# A nanobody against RelE: reading the interface

Our starting design was a 126-residue nanobody modelled against the addiction module toxin RelE, from Bacteria candidate phyla. Its long CDR3 loop ran along a target strand, while CDR1, CDR2 and part of the framework rested against the neighbouring helices.

Target sequence: MSFNFRLIAAKNIYKSLSKIPLPWRERIVKAIDDLAYNPYRGEKLWREFIGKRKIRVWPYRIIYSVDEKRKIVYILDVGHRQGVYK

Starting nanobody: EVQLVESGGGVVQPGGSLRLSCAASGFTFSKSIMYWYRQAAGIERELIASIFSDGSTSYVDSVKGRFTISRDNSENTMYLQMNSLRAEDTGLYYCAKRELEDLGDVYEISPGGYVWGQGTLVTVSS

Predicted structure:
């Protein structure tokens, strides 16, 4: 399969995923994979979060950023949408 | 070069038990996330259990309390202990790993990237 972007994730993302039950964990993994093909569908964030984007996978969300020049998506956080608790 | 080889499948009566094994080679097993999937005839593969490198596990509701995933990092082997088997558990069971590359401070994710074994058949018949 062909994709446009490399996906890079901080190692702690996998610790966060271990706390998320099925089927939501599986949905989140798929949503992350899809960002390699189109990272721009996520909502742009503002202010202190400028340069970052969010995709919702109810009741969770994924925070990421895009380096357009290097064609890299950085997966920054995964957690419950009301908070970024571990 | 990465290889996953399942074993332990067979024919059992309802209520019986089987233990599946997944022998792994060609990667750092202890740092990998490992999965069991199953596939009934005419249906897409479904994820049924996962085990992370820290030993944490997750299960689909239909197997919770009946199946136990485990790993032995010294033997590069993952297991699935299946108890109280039912007819609907019949299918081809696959072990899988997520394709990740450890770059030191981060992982690189291969989108949709899984390595699969060939599968081992479990038949539960009355």
């Amino acid at each position: 399969m062909s994709f446009n972007f490399r996906l890079i994730a901080a190692k702690n993302i996998y610790k966060s995923l271990s706390k998320i039950p099925l089927p939501w964990r599986e949905r989140i993994v798929k949503a992350i994979d899809d960002l390699a093909y189109n990272p721009y569908r996520g909502e742009k964030l503002w202010r202190e979060f400028i340069g970052k984007r969010k995709i919702r996978v109810w009741p969770y969300r994924i925070i990421y950023s895009v380096d357009e020049k290097r064609k890299i998506v950085y997966i920054l956080d995964v957690g419950h949408r009301q908070g970024v608790y571990k | 070069e990465v290889q996953l080889v399942e074993s332990g499948g067979g024919v059992v009566q309802p209520g019986g038990s089987l233990r599946l094994s997944c022998a792994a080679s060609g990667f750092t097993f202890s740092k990998s996330i490992m999965y069991w999937y199953r596939q009934a005839a005419g249906i897409e593969r479904e994820l049924i259990a996962s085990i992370f490198s820290d030993g944490s596990t997750s299960y689909v509701d239909s197997v919770k309390g009946r199946f136990t995933i485990s790993r032995d990092n010294s033997e590069n082997t993952m297991y699935l202990q299946m108890n109280s088997l039912r007819a609907e558990d019949t299918g081809l069971y696959y072990c899988a790993k997520r394709e990740l590359e450890d770059l030191g401070d981060v992982y690189e994710i291969s989108p949709g990237g899984y390595v699969w074994g060939q599968g081992t058949l479990v038949t539960v018949s009355s």

Numbering is sequential along each chain, with no antibody scheme. The binder's Tyr107 and Ile109 paired backbones with the target's Ala9 and Leu7. Around them, the binder's Arg98, Asp102 and Glu108 formed salt bridges with the target's Asp33, Lys11 and Arg6.

Every structure here was computed rather than measured, as was each judgment of stronger, weaker or unchanged binding. Each candidate was built on the baseline, the best design so far. Edits were always to the binder, and the partners they touched belong to RelE.

## The strand and its flanks

The first candidate combined I33E in CDR1 with V106E in CDR3. Ile33 had rested on the target's Tyr14, and Val106 on Ile8 and Ala9. Edited this way, the nanobody was predicted to bind far more strongly, and it became the baseline.

Glu33 only grazed Tyr14, while Glu106 also reached Ala10, and the binder's Asp105 gained a backbone hydrogen bond with Lys11. Longer strand pairing may have helped, though neither edit can be credited alone.

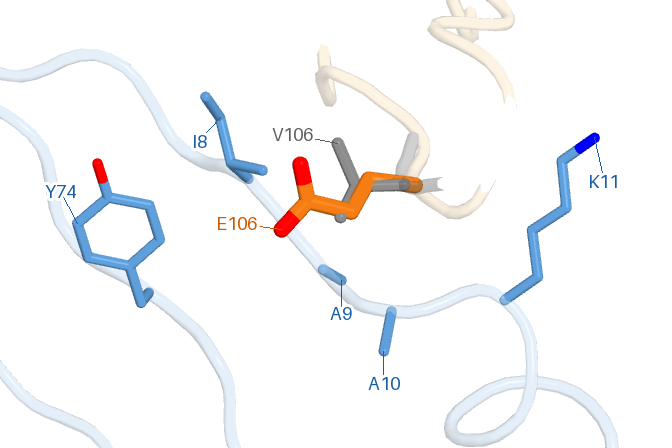
V106E beside target Ile8, Ala9, Ala10 and Lys11, with the old side chain gray, the new one orange and the target blue. Here and below, any dashes link polar atoms that lie close in one sampled model; the text follows the consensus of the predictions, so the two can differ.

Next came S56N in CDR2 and Y107E in CDR3. Ser56 had brushed Ser18, and Tyr107 had lain against Lys11 and Tyr14. Following these edits, RelE was expected to be bound less well than by the baseline. Asn56 hydrogen-bonded to Ser18 and Glu107 kept the tyrosine's partners, so perhaps glutamate covered that surface less effectively than an aromatic ring.

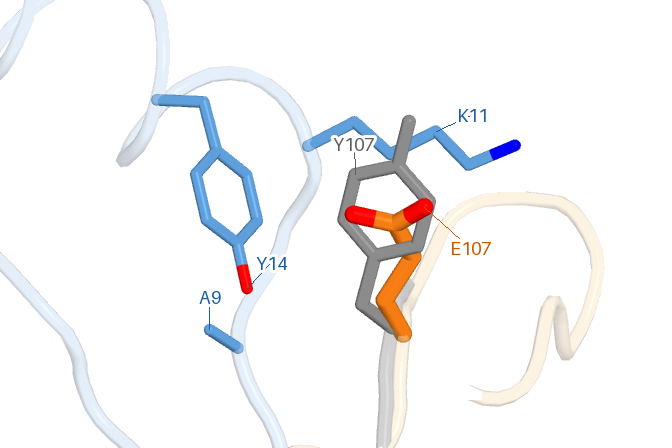
Y107E beside target Ala9, Lys11 and Tyr14.

Another candidate joined S58G in CDR2 to P111V and G112V in CDR3. Ser58 had skimmed Ile20, Pro21 and Leu22; Pro111 had nestled among Phe3, Leu7, Asp33 and Ala36; and Gly112's backbone had bonded to Asp33. The computed verdict was strongly destabilizing for binding. No reliable placement emerged, leaving no contacts to read. Branched valines may not reproduce a turn shaped by proline and glycine.

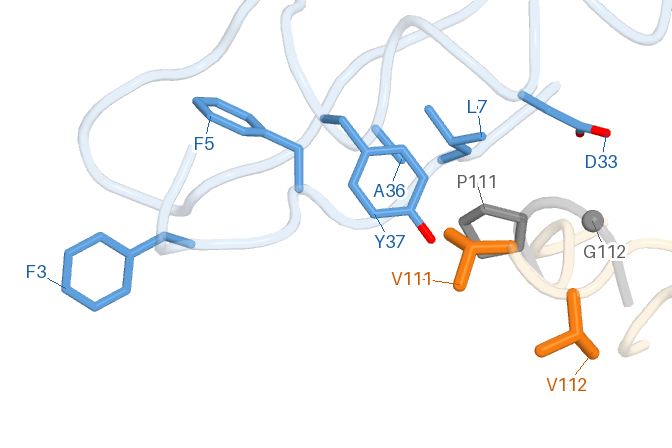
P111V and G112V near target Phe3, Leu7, Asp33 and Ala36.

## Around the target's Asp33

S110E changed a CDR3 serine that had no lasting partner. Compared with the baseline, predicted affinity was essentially unchanged, and the edit was not kept. Glu110 only grazed Phe3 and Asp33, suggesting a peripheral position.

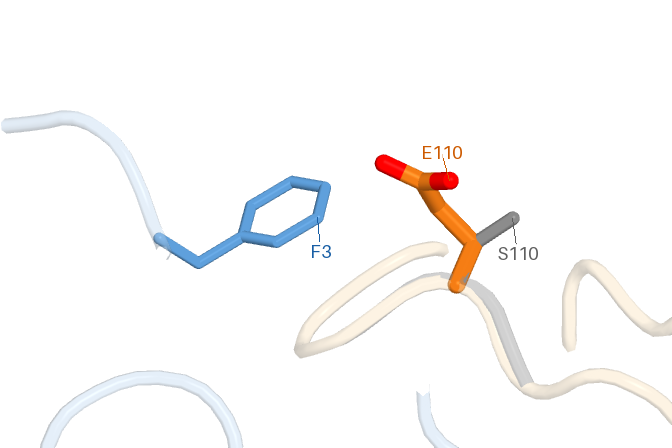
S110E near target Phe3.

Y59S in CDR2 came with R98H in CDR3. Tyr59 had lightly touched Leu22, while Arg98 held the salt bridge to Asp33. With these edits, the nanobody was predicted to bind far less strongly. Ser59 still brushed Leu22, but His98 made only glancing contacts. Histidine is shorter and usually neutral, so the lost bridge is a plausible cause, although Y59S may have contributed.

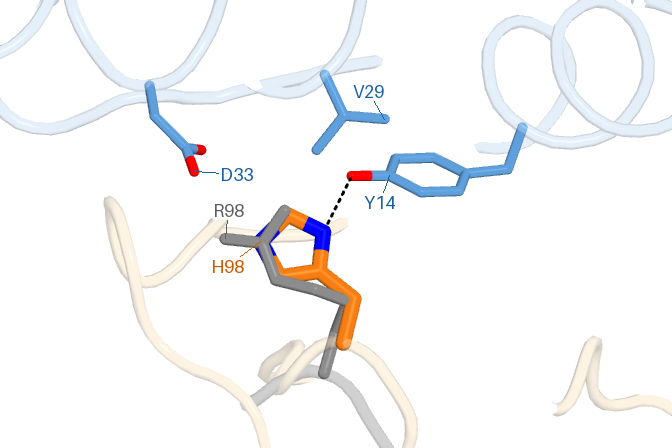
R98H beside target Tyr14, Val29 and Asp33.

Y114F removed the hydroxyl from a CDR3 tyrosine that just reached Val29. Following this edit, the target was expected to be bound less well. Phe114 had no persistent partner. So small a contact change explains little; the hydroxyl may have supported the loop itself.

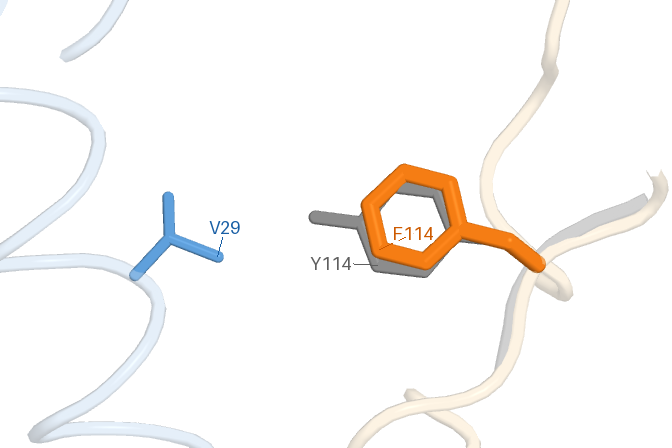
Y114F near target Val29.

## Between the strand and the helices

S58Y and E106W put aromatic rings where serine had skimmed the Leu22 patch and glutamate had covered Ile8 through Ala10. The modelled effect on binding was strongly destabilizing.

Tyr58 settled against Leu22, and Trp106 extended to Tyr74 and Leu76. However, the binder's framework lost contacts between Leu47 and target Glu26, and between Val60 and target Leu22. The added bulk may have shifted the nanobody, trading established packing for new.

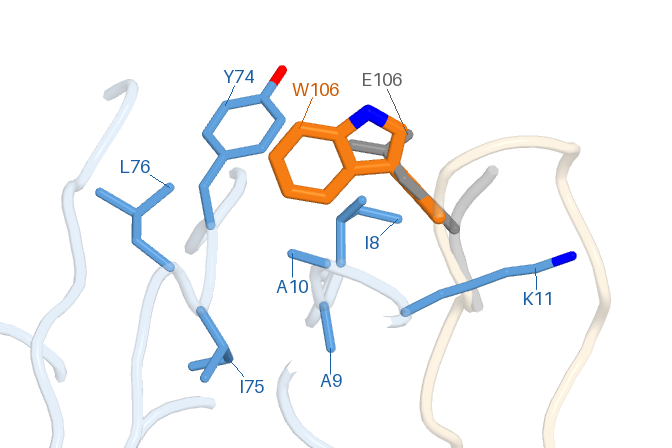
E106W among target Ile8, Ala9, Ala10, Tyr74 and Leu76.

The next candidate carried E33I, S56T and E106V. Glu33 had grazed Tyr14, Ser56 had brushed Ser18, and Glu106 had lain along the strand. Relative to the baseline, it showed a loss of predicted affinity. Ile33 regained its Tyr14 packing, Thr56 touched little, and Val106 still reached Ala10. Restoring the starting residues probably mattered, but the contacts do not show why.

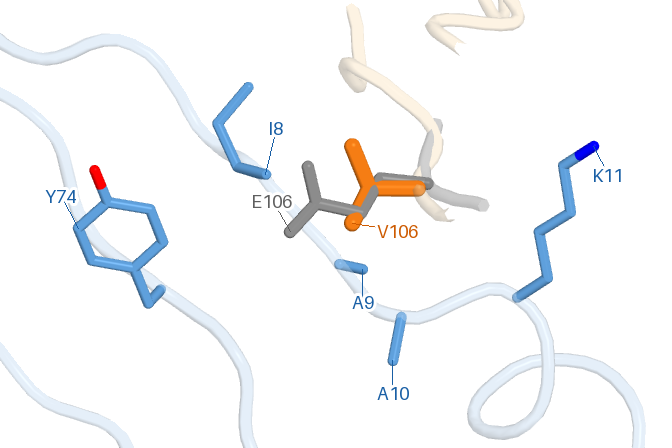
E106V beside target Ile8, Ala9 and Ala10.

Y59L, L100F and I109L were tried together. Tyr59 had brushed Leu22, while in CDR3, Leu100 had leaned on Tyr14 and Ile109 on Leu7. So edited, the binder was predicted to bind far more weakly. Leu59 still grazed Leu22, and Leu109 kept its backbone bond and added Tyr14, but Phe100 lost steady contact. Side-chain shape may matter here beyond hydrophobicity.

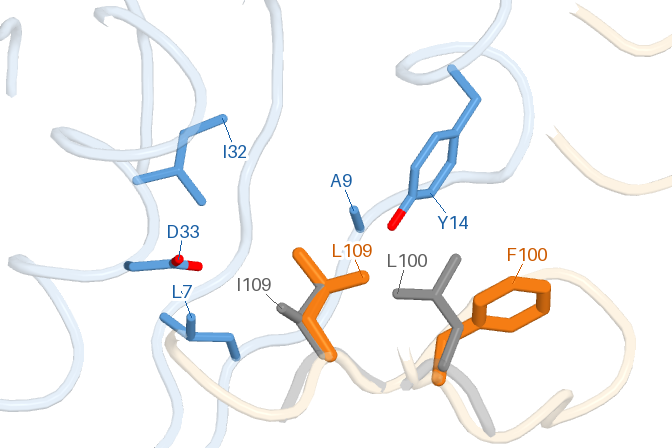
I109L and L100F near target Leu7, Ala9 and Tyr14.

E33I and E106T again replaced the glutamates near Tyr14 and along the strand. Following them, RelE was expected to be bound less well. Ile33 rested on Tyr14, while Thr106 covered Ile8 and Ala9 but missed Ala10. Like valine, threonine is short, branched and uncharged, and may suit this spot less than glutamate.

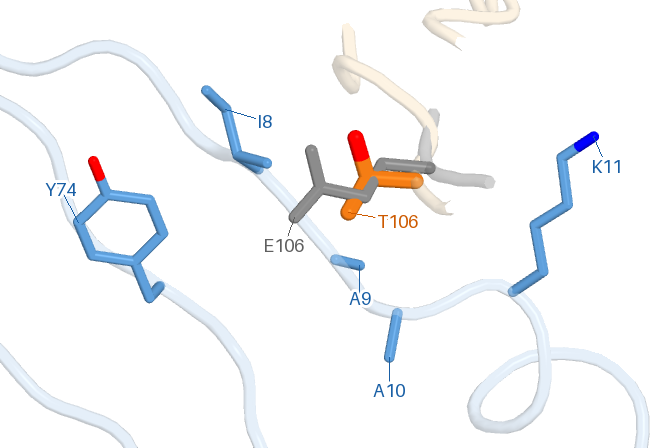
E106T beside target Ile8, Ala9 and Ala10.

Then came E33Q, E99I and S110E. Glu33 had skimmed Tyr14, and the two CDR3 residues had no steady partners. The computed verdict was roughly neutral for binding, so the baseline stayed. Gln33 and Ile99 made no lasting contact, and Glu110 grazed Asp33. A charge at binder position 33 seemed dispensable in this setting.

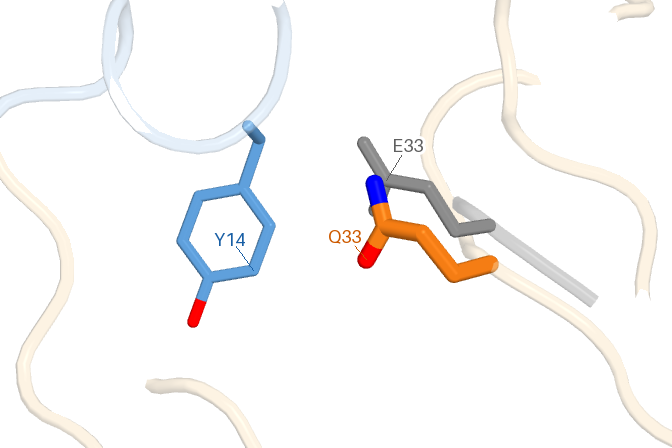
E33Q near target Tyr14.

## CDR2 and the CDR3 loop

S58A was combined with E99I and E101R. Ser58 had lightly met Ile20, Pro21 and Leu22, whereas neither CDR3 glutamate had held a partner. In comparison to the baseline, this binder showed a gain in predicted affinity, and all three edits were carried forward.

Ala58 sat against Leu22, a natural match for a methyl group. Ile99 and Arg101 had no steady contacts, but could have acted through loop shape or overall charge.

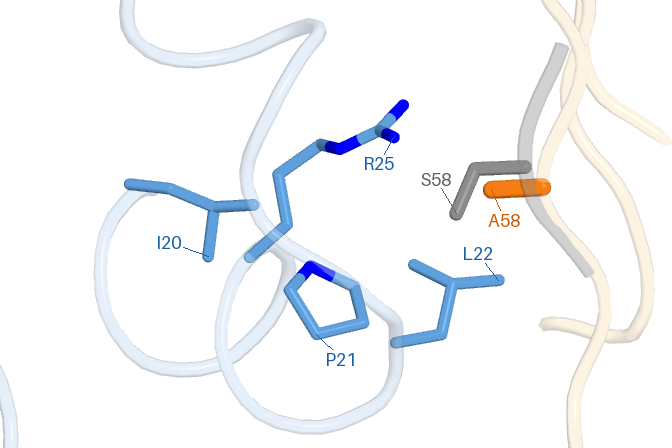
S58A beside target Ile20, Pro21, Leu22 and Arg25.

A58D and Y59T changed that alanine on Leu22 and the tyrosine brushing the same leucine. With both edits, the nanobody was predicted to bind about as strongly, and neither was kept. Asp58 retained the packing, bonded to Leu22's backbone and formed a salt bridge with Arg25, while Thr59 stayed marginal. The cost of stripping water from aspartate, or of losing tyrosine, may have offset those bonds.

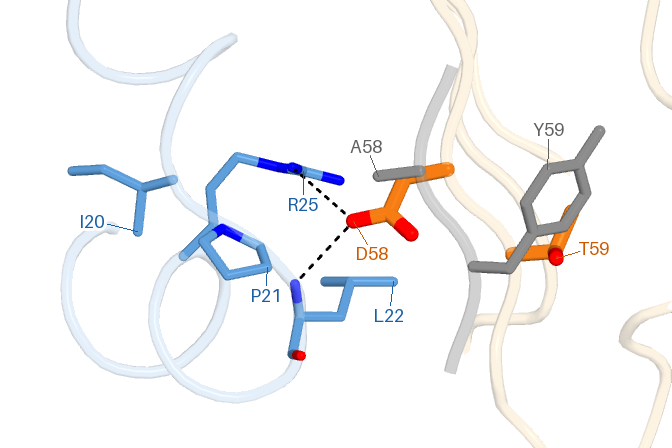
A58D and Y59T near target Leu22 and Arg25.

F52A removed a CDR2 ring that had been pressing against Ser18 and Arg25. Following this edit, the target was expected to be bound better, and the candidate became the baseline. Ala52 had no lasting contact of its own. The ring may have crowded the helices or restricted Arg25, a reminder that touching need not mean helping.

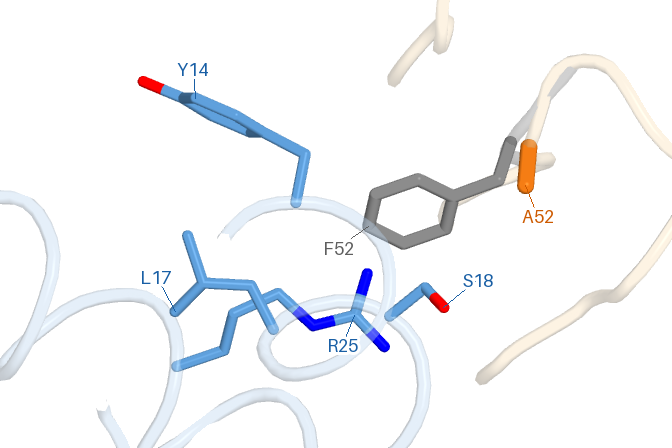
F52A beside target Tyr14, Leu17, Ser18 and Arg25.

S56L replaced a serine that by then had no steady partner. The modelled effect on binding was about neutral, and the baseline stood. Leu56 reached Lys19, but leaning on a flexible, probably exposed lysine may offer little.

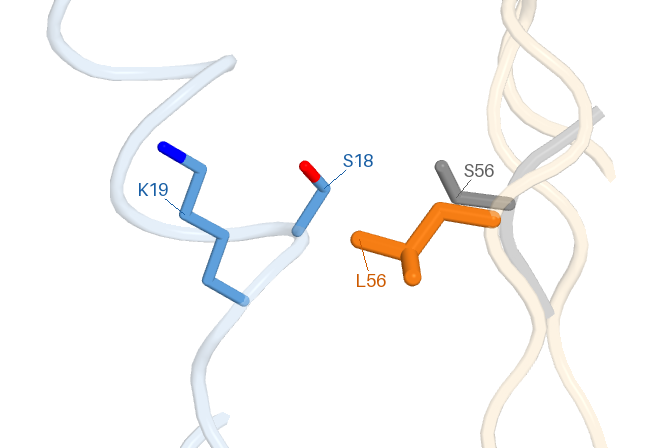
S56L near target Ser18 and Lys19.

Y59P changed only the tyrosine grazing Leu22. Against the baseline, this binder showed a loss of predicted affinity. Pro59 touched Leu22 just as lightly, so the cause may be internal: proline restricts the backbone and cannot donate a hydrogen bond.

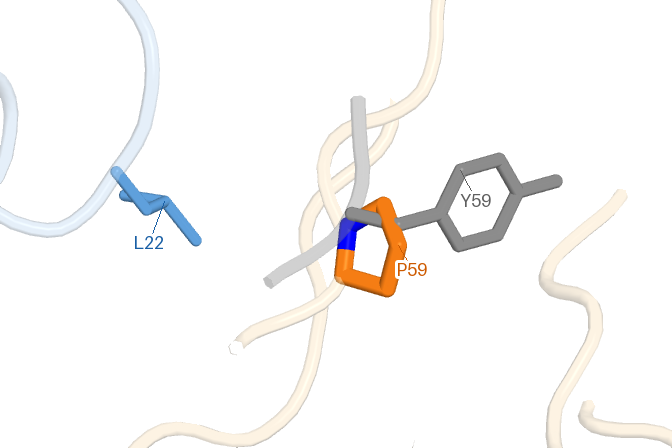
Y59P near target Leu22.

A58S, E106G and E108I spanned both loops. Ala58 had rested on Leu22, Glu106 had covered the strand, and Glu108 had paired with Arg6. The computed verdict was strongly destabilizing for binding.

Ser58 added a bond to Leu22's backbone, but Gly106 only skimmed the strand, Ile108 touched Arg6 without a salt bridge, and the binder's Asp105 lost its backbone bond to Lys11. Together, these losses probably loosened CDR3.

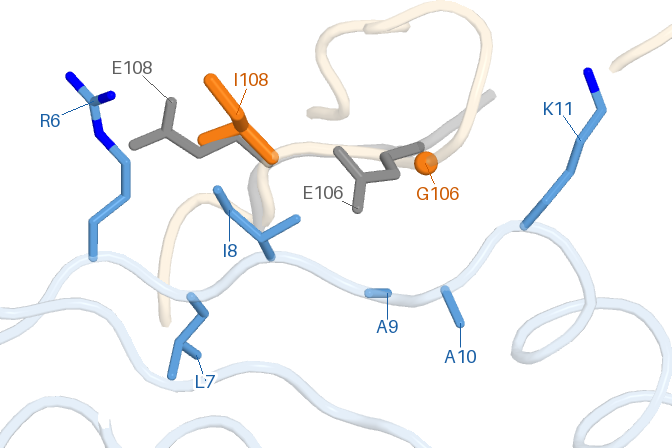
E106G and E108I along target Arg6 through Lys11.

## The whole interface

The best design overall carried I33E, F52A, S58A, E99I, E101R and V106E. It had a confidently modelled interface and was predicted to bind far more strongly than the start.

Final nanobody: EVQLVESGGGVVQPGGSLRLSCAASGFTFSKSEMYWYRQAAGIERELIASIASDGSTAYVDSVKGRFTISRDNSENTMYLQMNSLRAEDTGLYYCAKRILRDLGDEYEISPGGYVWGQGTLVTVSS

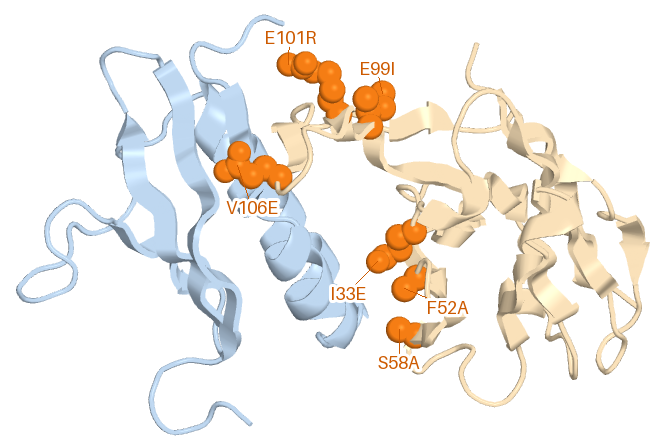
The final complex, with RelE pale blue, the nanobody pale orange and side chains that differ from the start as orange spheres.

So what did RelE want from a binder? The predictions favored a CDR3 whose positions 105, 107 and 109 paired backbones with the target, with glutamate at 106 and an acid at 108 facing target Arg6. They also favored keeping the binder's Arg98, Leu100, Tyr107, Ile109, Pro111 and Gly112, although all these side-chain preferences came from combined edits.

Against the helices, they favored small side chains: alanine at 52, supported by a single edit, and more tentatively alanine at 58. In the final model, the binder's Glu33 bridged to target Arg25, while its Leu47 and Val60 rested on target Leu22. The predictions argued against proline at 59, phenylalanine at 114, bulky rings at 58 and 106 together, and combinations that surrendered the salt bridge to target Asp33 or Arg6.